The target was FliJ from Eubacteriales, a helical protein of the bacterial flagellar export apparatus.

Target sequence: MAKFIFNMQGLLNIKEKLEEQTKTEYGKALAKLEQEKSILLNLKNKKQENILSFRESINKGVKPNYIDNINKYISFIDKKVEEQMQNINKAKEIVEEKRLALLEAMKERKVLETLKEKEKENYFKEELKNEQKIIDEIVSYKYNKA

The site lay along two target helices and their connecting loop. Its nonpolar surface included I51, F54, I58, V62, I67 and I74, bordered by polar and charged residues such as K47, R55, N59, N71 and D78.

The 65-residue starting minibinder had this sequence: SKKKKAEEIKDHLVALEDILKSLEKKLEEAEDDDDGSESKIETIREMIAMVREAMARLREQLASL

A model of the two together, with the target as the first chain:
């Protein structure tokens, strides 16, 4: 009894593996974006902590050089916040790139899956026709011999 | 003593005046910067406001002694 064999099964297997790879890459891109967002939040919190430290220091009296150090640190953090916003935008672009690659890999796999299902349906339709033809021949033969 | 407390307040005010002058100079430098960092300028203005508020409170304390 012959079984259905899909001639392009090897290619389908390759496309399934590529789809899984792009899914993994998309997940990594999403995790990277969340990491970049967390870094931004941490930078903003550090800025607020330093501003509060400045307030405490002016209430207690400060050394002359303290102000230059605080201003340099706040300016450094503000620059880092701007750079981190650019990093977030770059990470968002990569997420979209990986999302589109995943969608393309899914479409390519689905094309082969659809072709396989259509060929499988045609194969079994022909098997049913052949079985009915054999049954009809057997029934006809028995009536002629009976 | 009140006299010793008054001298401590006066010394603190002198230190804050020096800080204020340093911040005002930094603000002028930041406003002249070609990069136009509005966040840096806003931060320096906030710090100036904090110093001026602290000075005002100390002057009120000194006057009440």
């Amino acid at each position: 009894m012959a079984k259905f064999i899909f001639n392009m099964q090897g290619l389908l297997n390759i496309k399934e593996k590529l789809e899984e790879q792009t899914k993994t890459e998309y997940g990594k891109a999403l995790a990277k974006l969340e990491q970049e967002k967390s870094i931004l939040l941490n930078l903003k919190n550090k800025k607020q902590e330093n501003i509060l430290s400045f307030r405490e220091s002016i209430n207690k009296g400060v050394k002359p050089n303290y102000i230059d150090n605080i201003n340099k640190y706040i300016s450094f953090i503000d620059k880092k916040v701007e750079e981190q916003m650019q990093n977030i935008n770059k990470a968002k672009e990569i997420v979209e790139e990986k999302r589109l690659a995943l969608l393309e890999a899914m479409k390519e796999r689905k094309v082969l899956e659809t072709l396989k299902e259509k060929e499988k349906e045609n194969y079994f339709k022909e098997e049913l026709k052949n079985e009915q033809k054999i049954i009809d021949e057997i029934v006809s033969y028995k009536y002629n011999k009976a | 003593s009140k006299k010793k407390k008054a001298e401590e307040i006066k010394d603190h005010l002198v230190a804050l005046e020096d800080i204020l002058k340093s911040l005002e100079k930094k603000l002028e430098e930041a406003e002249d910067d070609d990069d136009g960092s509005e966040s840096k300028i806003e931060t320096i203005r906030e710090m100036i406001a904090m110093v001026r508020e602290a000075m005002a409170r100390l002057r009120e304390q000194l006057a009440s002694l």

Its first helix brought H12, L16 and I19 to the region around the target's loop, while K26 formed a salt bridge with target D68. On its second helix, M47, M50 and V51 gathered around target F54, and S39 and T43 made hydrogen bonds farther along.

All structures and binding effects described here were inferred by computation, not observed in experiments. Each candidate carried two binder edits and was compared with the template, the best design up to that point. Edits were carried forward only when predicted affinity increased.

## Candidate 1

With T43S and V51I, the modelled interaction got weaker. Serine kept the hydrogen bond to target K47 but, lacking threonine's methyl group, lost contact with target I74. The new isoleucine reached the same target residues as valine, F54 and I58. Binder H12 also lost its hydrogen bonds to the target backbone, and new contacts from binder A15 and K26 apparently did not compensate.

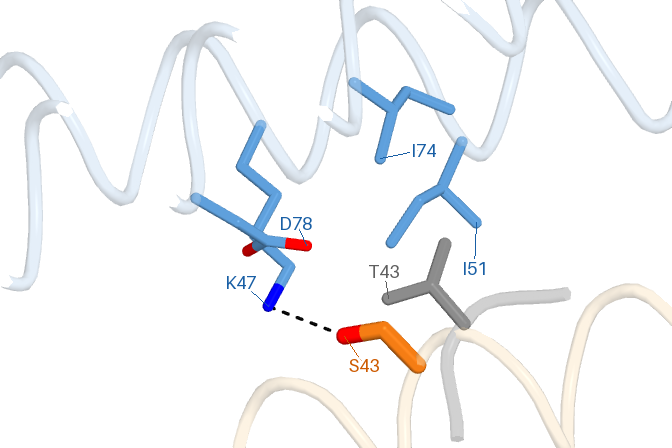
T43S beside target K47, I51, I74 and D78, with the old side chain gray, the new one orange and target residues blue. Dashes in these pictures mark polar contacts in a single prediction; the text goes by what most predictions agree on, which may be fewer bonds.

## Candidate 2

L16Y and T43K decreased predicted affinity sharply, and the binder could no longer be placed reliably. In the template, L16 had rested against target I58, and T43 had hydrogen-bonded to target K47. Lysine may have been repelled by K47, or tyrosine may have been too bulky beside I58.

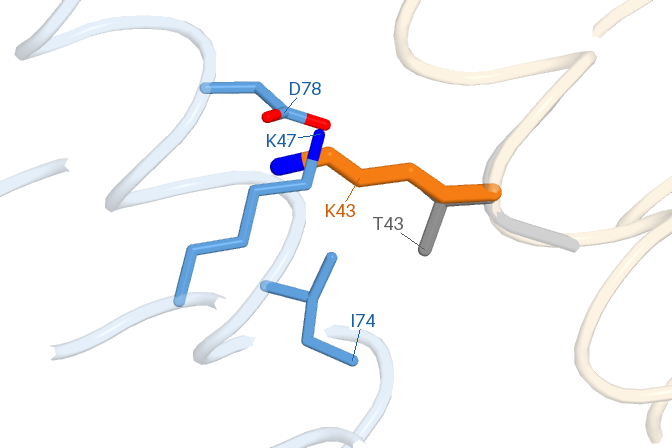
T43K laid onto the template's pose, with target K47, I74 and D78.

## Candidate 3

The pairing of S39R and M47N made the modelled interaction much weaker, leaving no dependable binding geometry. The small S39 had hydrogen-bonded to target K47 and D78, an arrangement a long arginine would struggle to copy. Asparagine, short and polar, was probably a poor substitute for methionine against target F54 and I74.

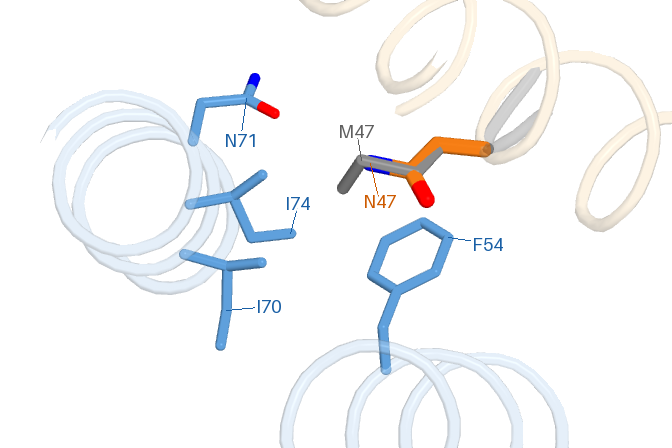
M47N laid onto the template's pose, with target F54, I70, N71 and I74.

## Candidate 4

Predicted affinity decreased with I44V and A54P, and the binder's placement became uncertain. I44 had made no consistent contact with the target, and A54 had only grazed target I58 and N59. Proline lacks the backbone NH needed for helical hydrogen bonding, so distortion of the second helix was a plausible cause.

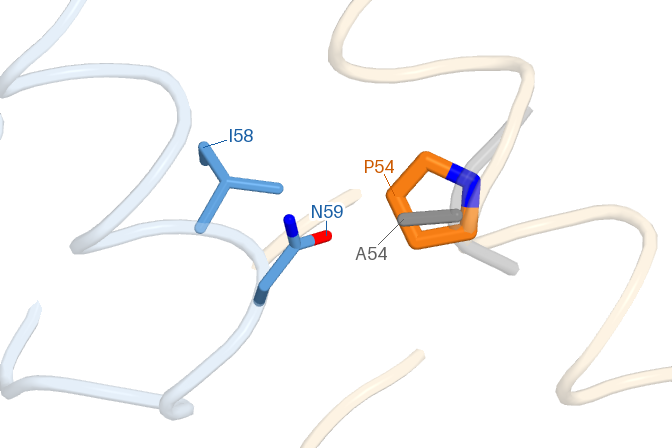
A54P near target I58 and N59.

## Candidate 5

I19L and E53A left predicted affinity essentially unchanged, so the template stayed. Leucine preserved the contact with target I67 and also reached target F54, as suited a nonpolar side chain of the same size. Alanine gave up only a marginal contact between binder E53 and target R55.

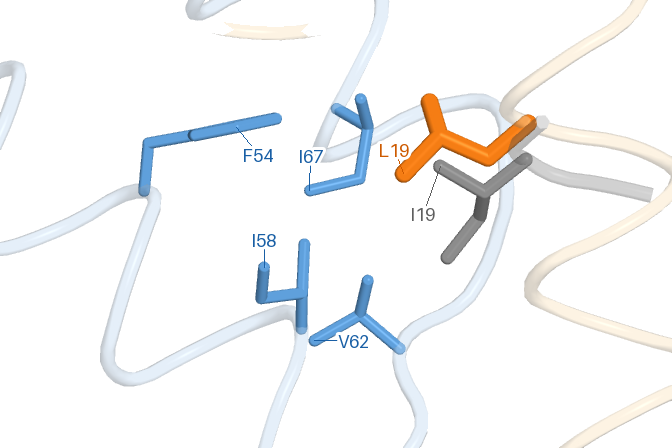
I19L among target F54, I58, V62 and I67.

## Candidate 6

After L16S and L23R, the modelled interaction was about as strong as before, although the binder shifted. Serine lay against target I67, whereas leucine had met I58. Binder L23 had only skimmed target F54 and N71, but arginine formed a hydrogen bond to N71 and a salt bridge with target D78. Binder H12 traded its earlier partners for target P64 and N65. Gains and losses may have cancelled, and neither edit was kept.

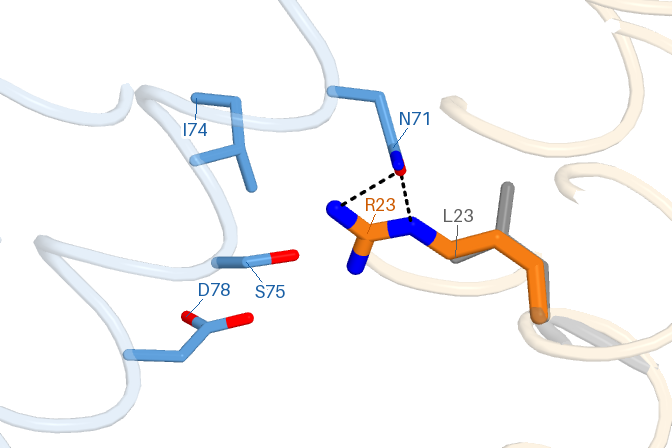
L23R with target N71, I74, S75 and D78, the old binder laid onto the new pose.

## Candidate 7

T43S returned alongside M47I, and predicted affinity decreased steeply. No trustworthy arrangement of the complex emerged. Both original side chains had touched target I74, and M47 had also met target F54. Candidate 1 had retained a pose with T43S, which cast suspicion on the shorter, branched isoleucine, though the two edits could have compounded each other.

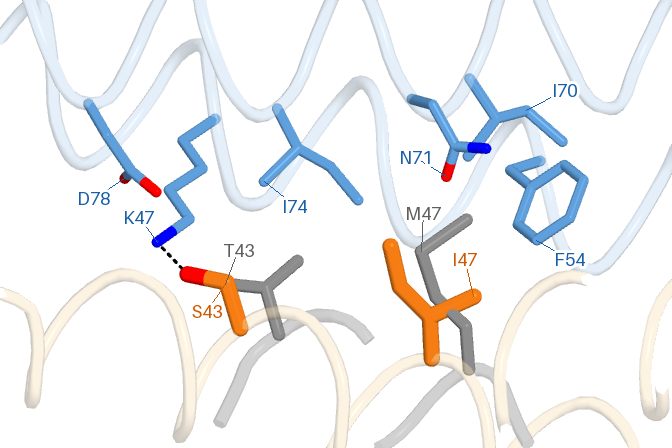
T43S and M47I with target K47, F54, I74 and D78.

## Candidate 8

The modelled interaction weakened under I19M and S39Y. Methionine extended beyond target I67 to touch F54, I58 and V62. Tyrosine leaned against target K47 and V81 but lost serine's hydrogen bonds to K47 and D78. The salt bridge from binder K26 and the contact between binder M50 and target F54 also disappeared. The added nonpolar contact seemingly could not repay these losses.

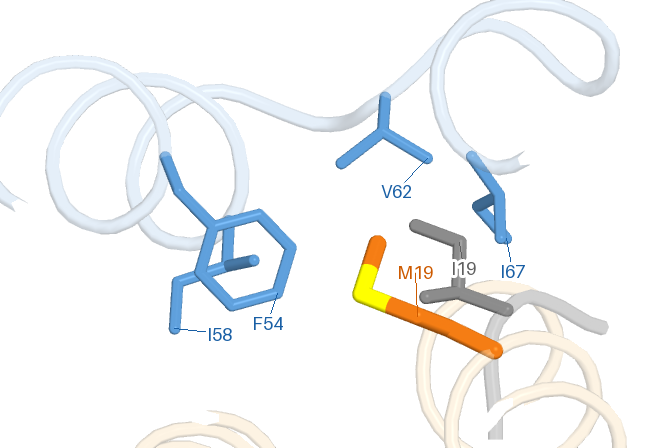
I19M among target F54, I58, V62 and I67.

## Candidate 9

Combining M47I with M50Y brought a large decrease in predicted affinity and left the binding mode unresolved. Both methionines had lain against target F54, with M50 also meeting target I51 and R55. A branched isoleucine and a rigid aromatic ring may have been unable to fill the space as those flexible chains had.

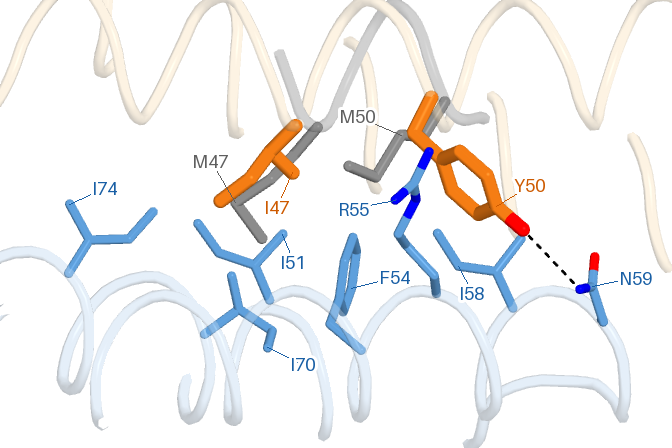
M50Y and M47I with target I51, F54, R55 and I74.

## Candidate 10

K40T and E46R made no appreciable difference to predicted affinity and were set aside. Lysine had only brushed target S75 and D78, whereas threonine hydrogen-bonded to D78 through both backbone and side chain. Arginine settled against target I51, while binder M50 lost contact with that residue. New hydrogen bonds thus did not guarantee a predicted gain, perhaps because they replaced bonds to water.

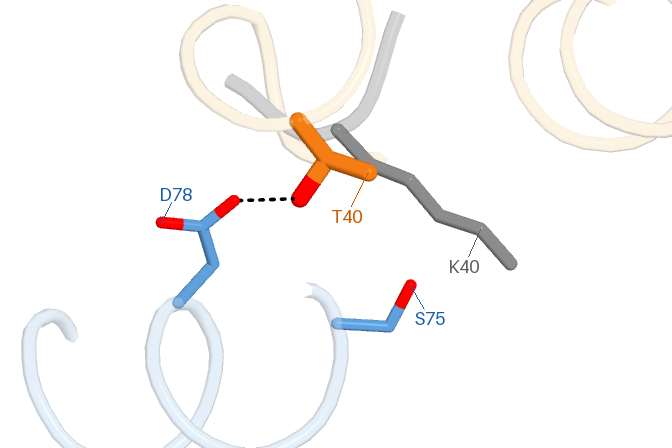
K40T beside target S75 and D78.

## Candidate 11

With T43V and R57E, the modelled interaction became far weaker, and the binder had no well-defined position. Valine resembles threonine in shape but lacks the hydroxyl that had bonded to target K47. Binder R57 had only a faint contact with target N59, yet reversing its charge could also have mattered.

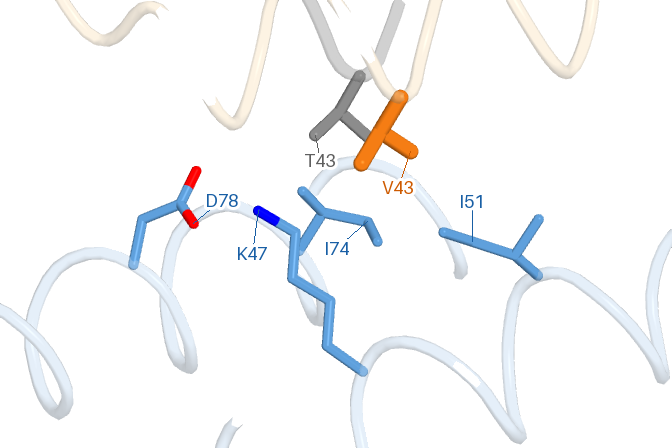
T43V with target K47, I51, I74 and D78.

## Candidate 12

M50I and A54V increased predicted affinity, and this candidate became the template. Isoleucine kept methionine's contacts with target F54 and R55 while exchanging target I51 for I58. Valine sat against I58, which alanine had scarcely reached. Better coverage of that nonpolar residue probably outweighed the loss of binder K26's salt bridge, though neither edit could be credited alone.

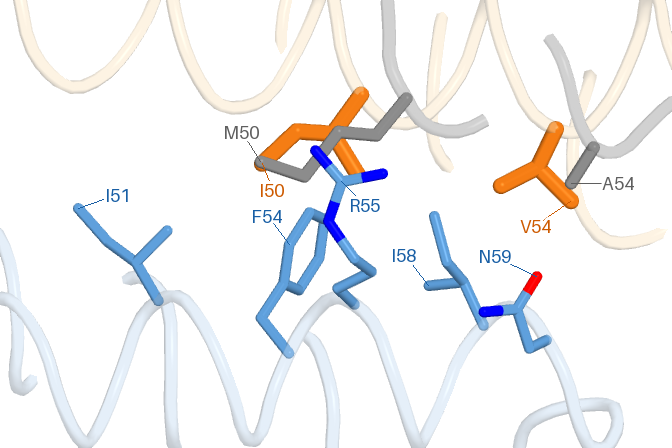
M50I and A54V with target I51, F54, R55, I58 and N59.

## Candidate 13

Under I19T and E53I, predicted affinity decreased greatly. In the new template, I19 touched target V62 and I67, and E53 formed a salt bridge with target R55. The smaller, more polar threonine retained only I67, isoleucine at 53 made no lasting contact, and binder I50 lost target I58. Removing E53 had seemed harmless in candidate 5, but the salt bridge had not been present then.

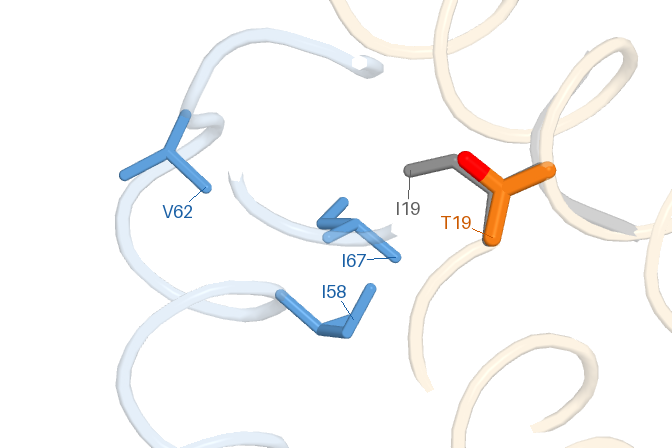
I19T with target I58, V62 and I67.

## Candidate 14

L16H and E53Q weakened the modelled interaction considerably. Histidine stayed against target I58 and hydrogen-bonded to its backbone, but binder H12 lost its own bond there, suggesting an exchange with little net benefit. Neutral glutamine could not maintain the salt bridge and hardly met target R55. Binder T43 also lost a hydrogen bond to target D78.

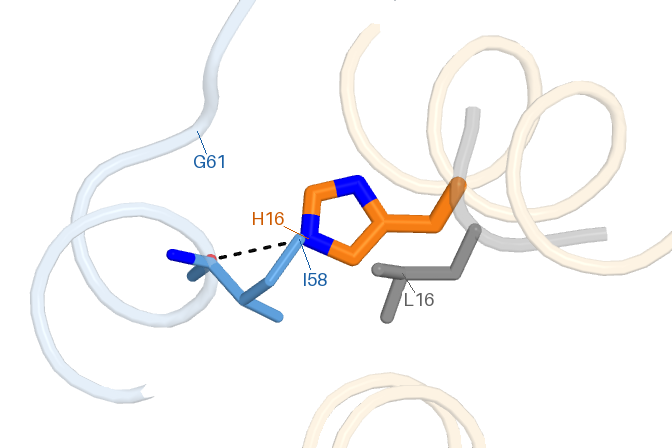
L16H beside target I58 and G61.

## Candidate 15

A large decrease in predicted affinity followed L23E and E53Q, with no credible placement for the binder. Leucine had sat at the fringe of target F54 and N71, where a negative charge may have been unwelcome, especially with target D78 in the vicinity. Glutamine again removed the charge that had paired with target R55.

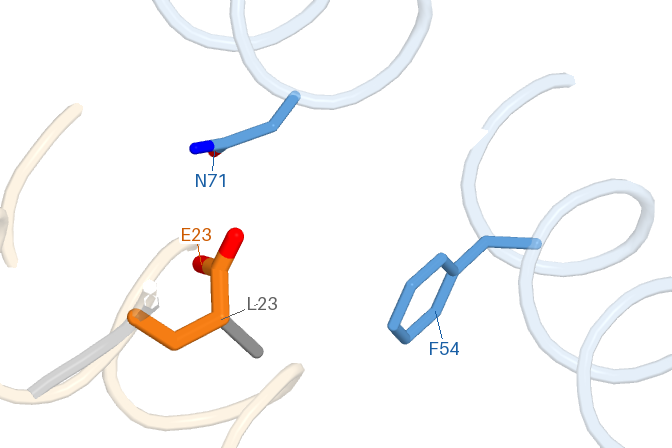
L23E laid onto the template's pose, with target F54 and N71.

## Candidate 16

The modelled interaction got stronger with L23R and K40R, and both entered the template. R23 made fuller contact with target N71 than leucine had, while R40, like lysine, only skirted target S75 and D78. Binder V54 gained target N59, but binder K26 and T43 lost some contacts. These changes did not clearly explain the gain, although arginine plausibly suited this polar, partly acidic surface.

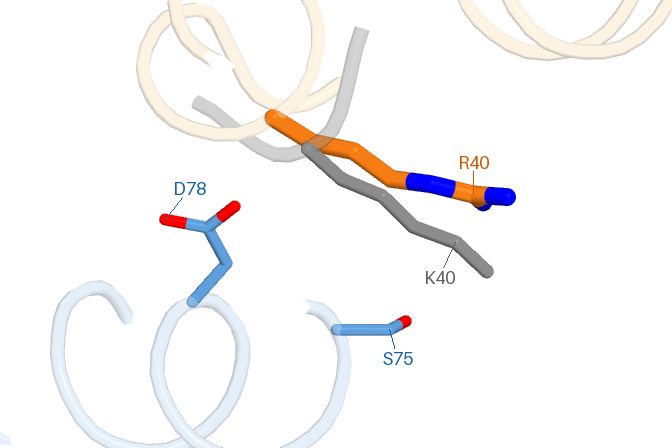
K40R near target S75 and D78.

## Candidate 17

E46Q and V51M decreased predicted affinity by a wide margin. Their partners were unchanged: glutamine still met target I51, and methionine still met target F54 and I58. Binder I19 and M47 gained contacts, but binder S39 lost its hydrogen bond to target D78. The longer methionine may have nudged the helix out of place, though the contacts hardly accounted for so large an effect.

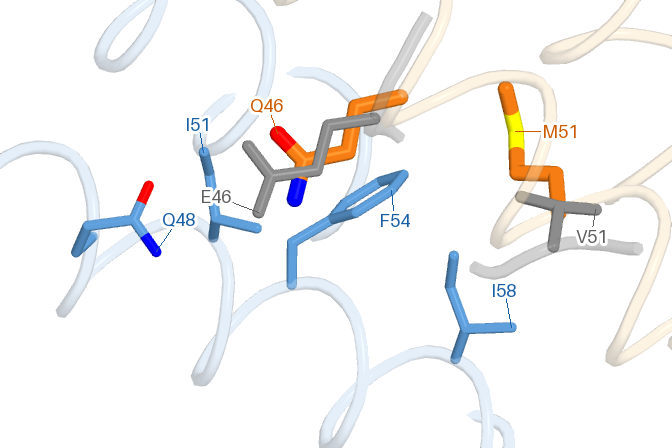
V51M and E46Q with target Q48, I51, F54 and I58.

## Candidate 18

With V14A and I44L, predicted affinity increased, and both edits were kept. Neither position touched the target consistently, before or after. Elsewhere, binder I19 reached target F54, and binder R40 closed against target S75 and formed a salt bridge with D78. The effect was presumably indirect: alanine and leucine favor helices more than valine and isoleucine do, and may have adjusted how the binder presented its surface.

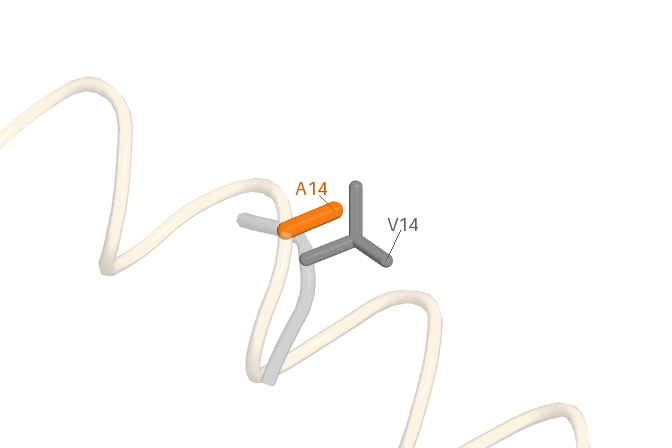
V14A, with no target residue close enough to be drawn.

## The design and its target

Candidate 18 was the best design overall, carrying V14A, L23R, K40R, I44L, M50I and A54V. Its interface was modelled with confidence, and its predicted affinity was far higher than that of the starting design.

Final sequence: SKKKKAEEIKDHLAALEDILKSREKKLEEAEDDDDGSESRIETLREMIAIVREVMARLREQLASL

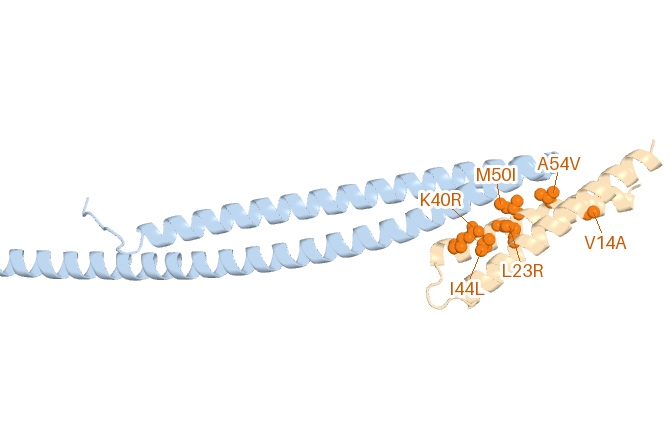
The whole final complex, with the target pale blue, the binder pale orange and side chains that differ from the start as orange spheres.

Because edits came in pairs, the preferences at individual positions remained inferences. The predictions favored a nonpolar core over target F54, I58, V62 and I74, supplied by binder L16, I19, M47, I50, V51 and V54. Fit seemed to matter more than bulk: every candidate that replaced M47 lost its pose, and both that enlarged V51 had lower predicted affinity.

Around that core, the predictions favored small hydroxyl-bearing residues, binder S39 and T43, for bonding to target K47 and D78. They also favored arginines at binder 23 and 40, facing target N71 and D78, and a glutamate at 53 to pair with target R55. Binder H12 and R57 added hydrogen bonds to the target's I58 backbone and N59, respectively, while binder S37 bonded to target E82.

The changes to avoid, on these predictions, were large residues at binder 39, any of the tested replacements for T43, rings at 16 or 50, a polar residue at 19, an acid at 23, proline within the second helix, and loss of the charge at 53 once its salt bridge had formed.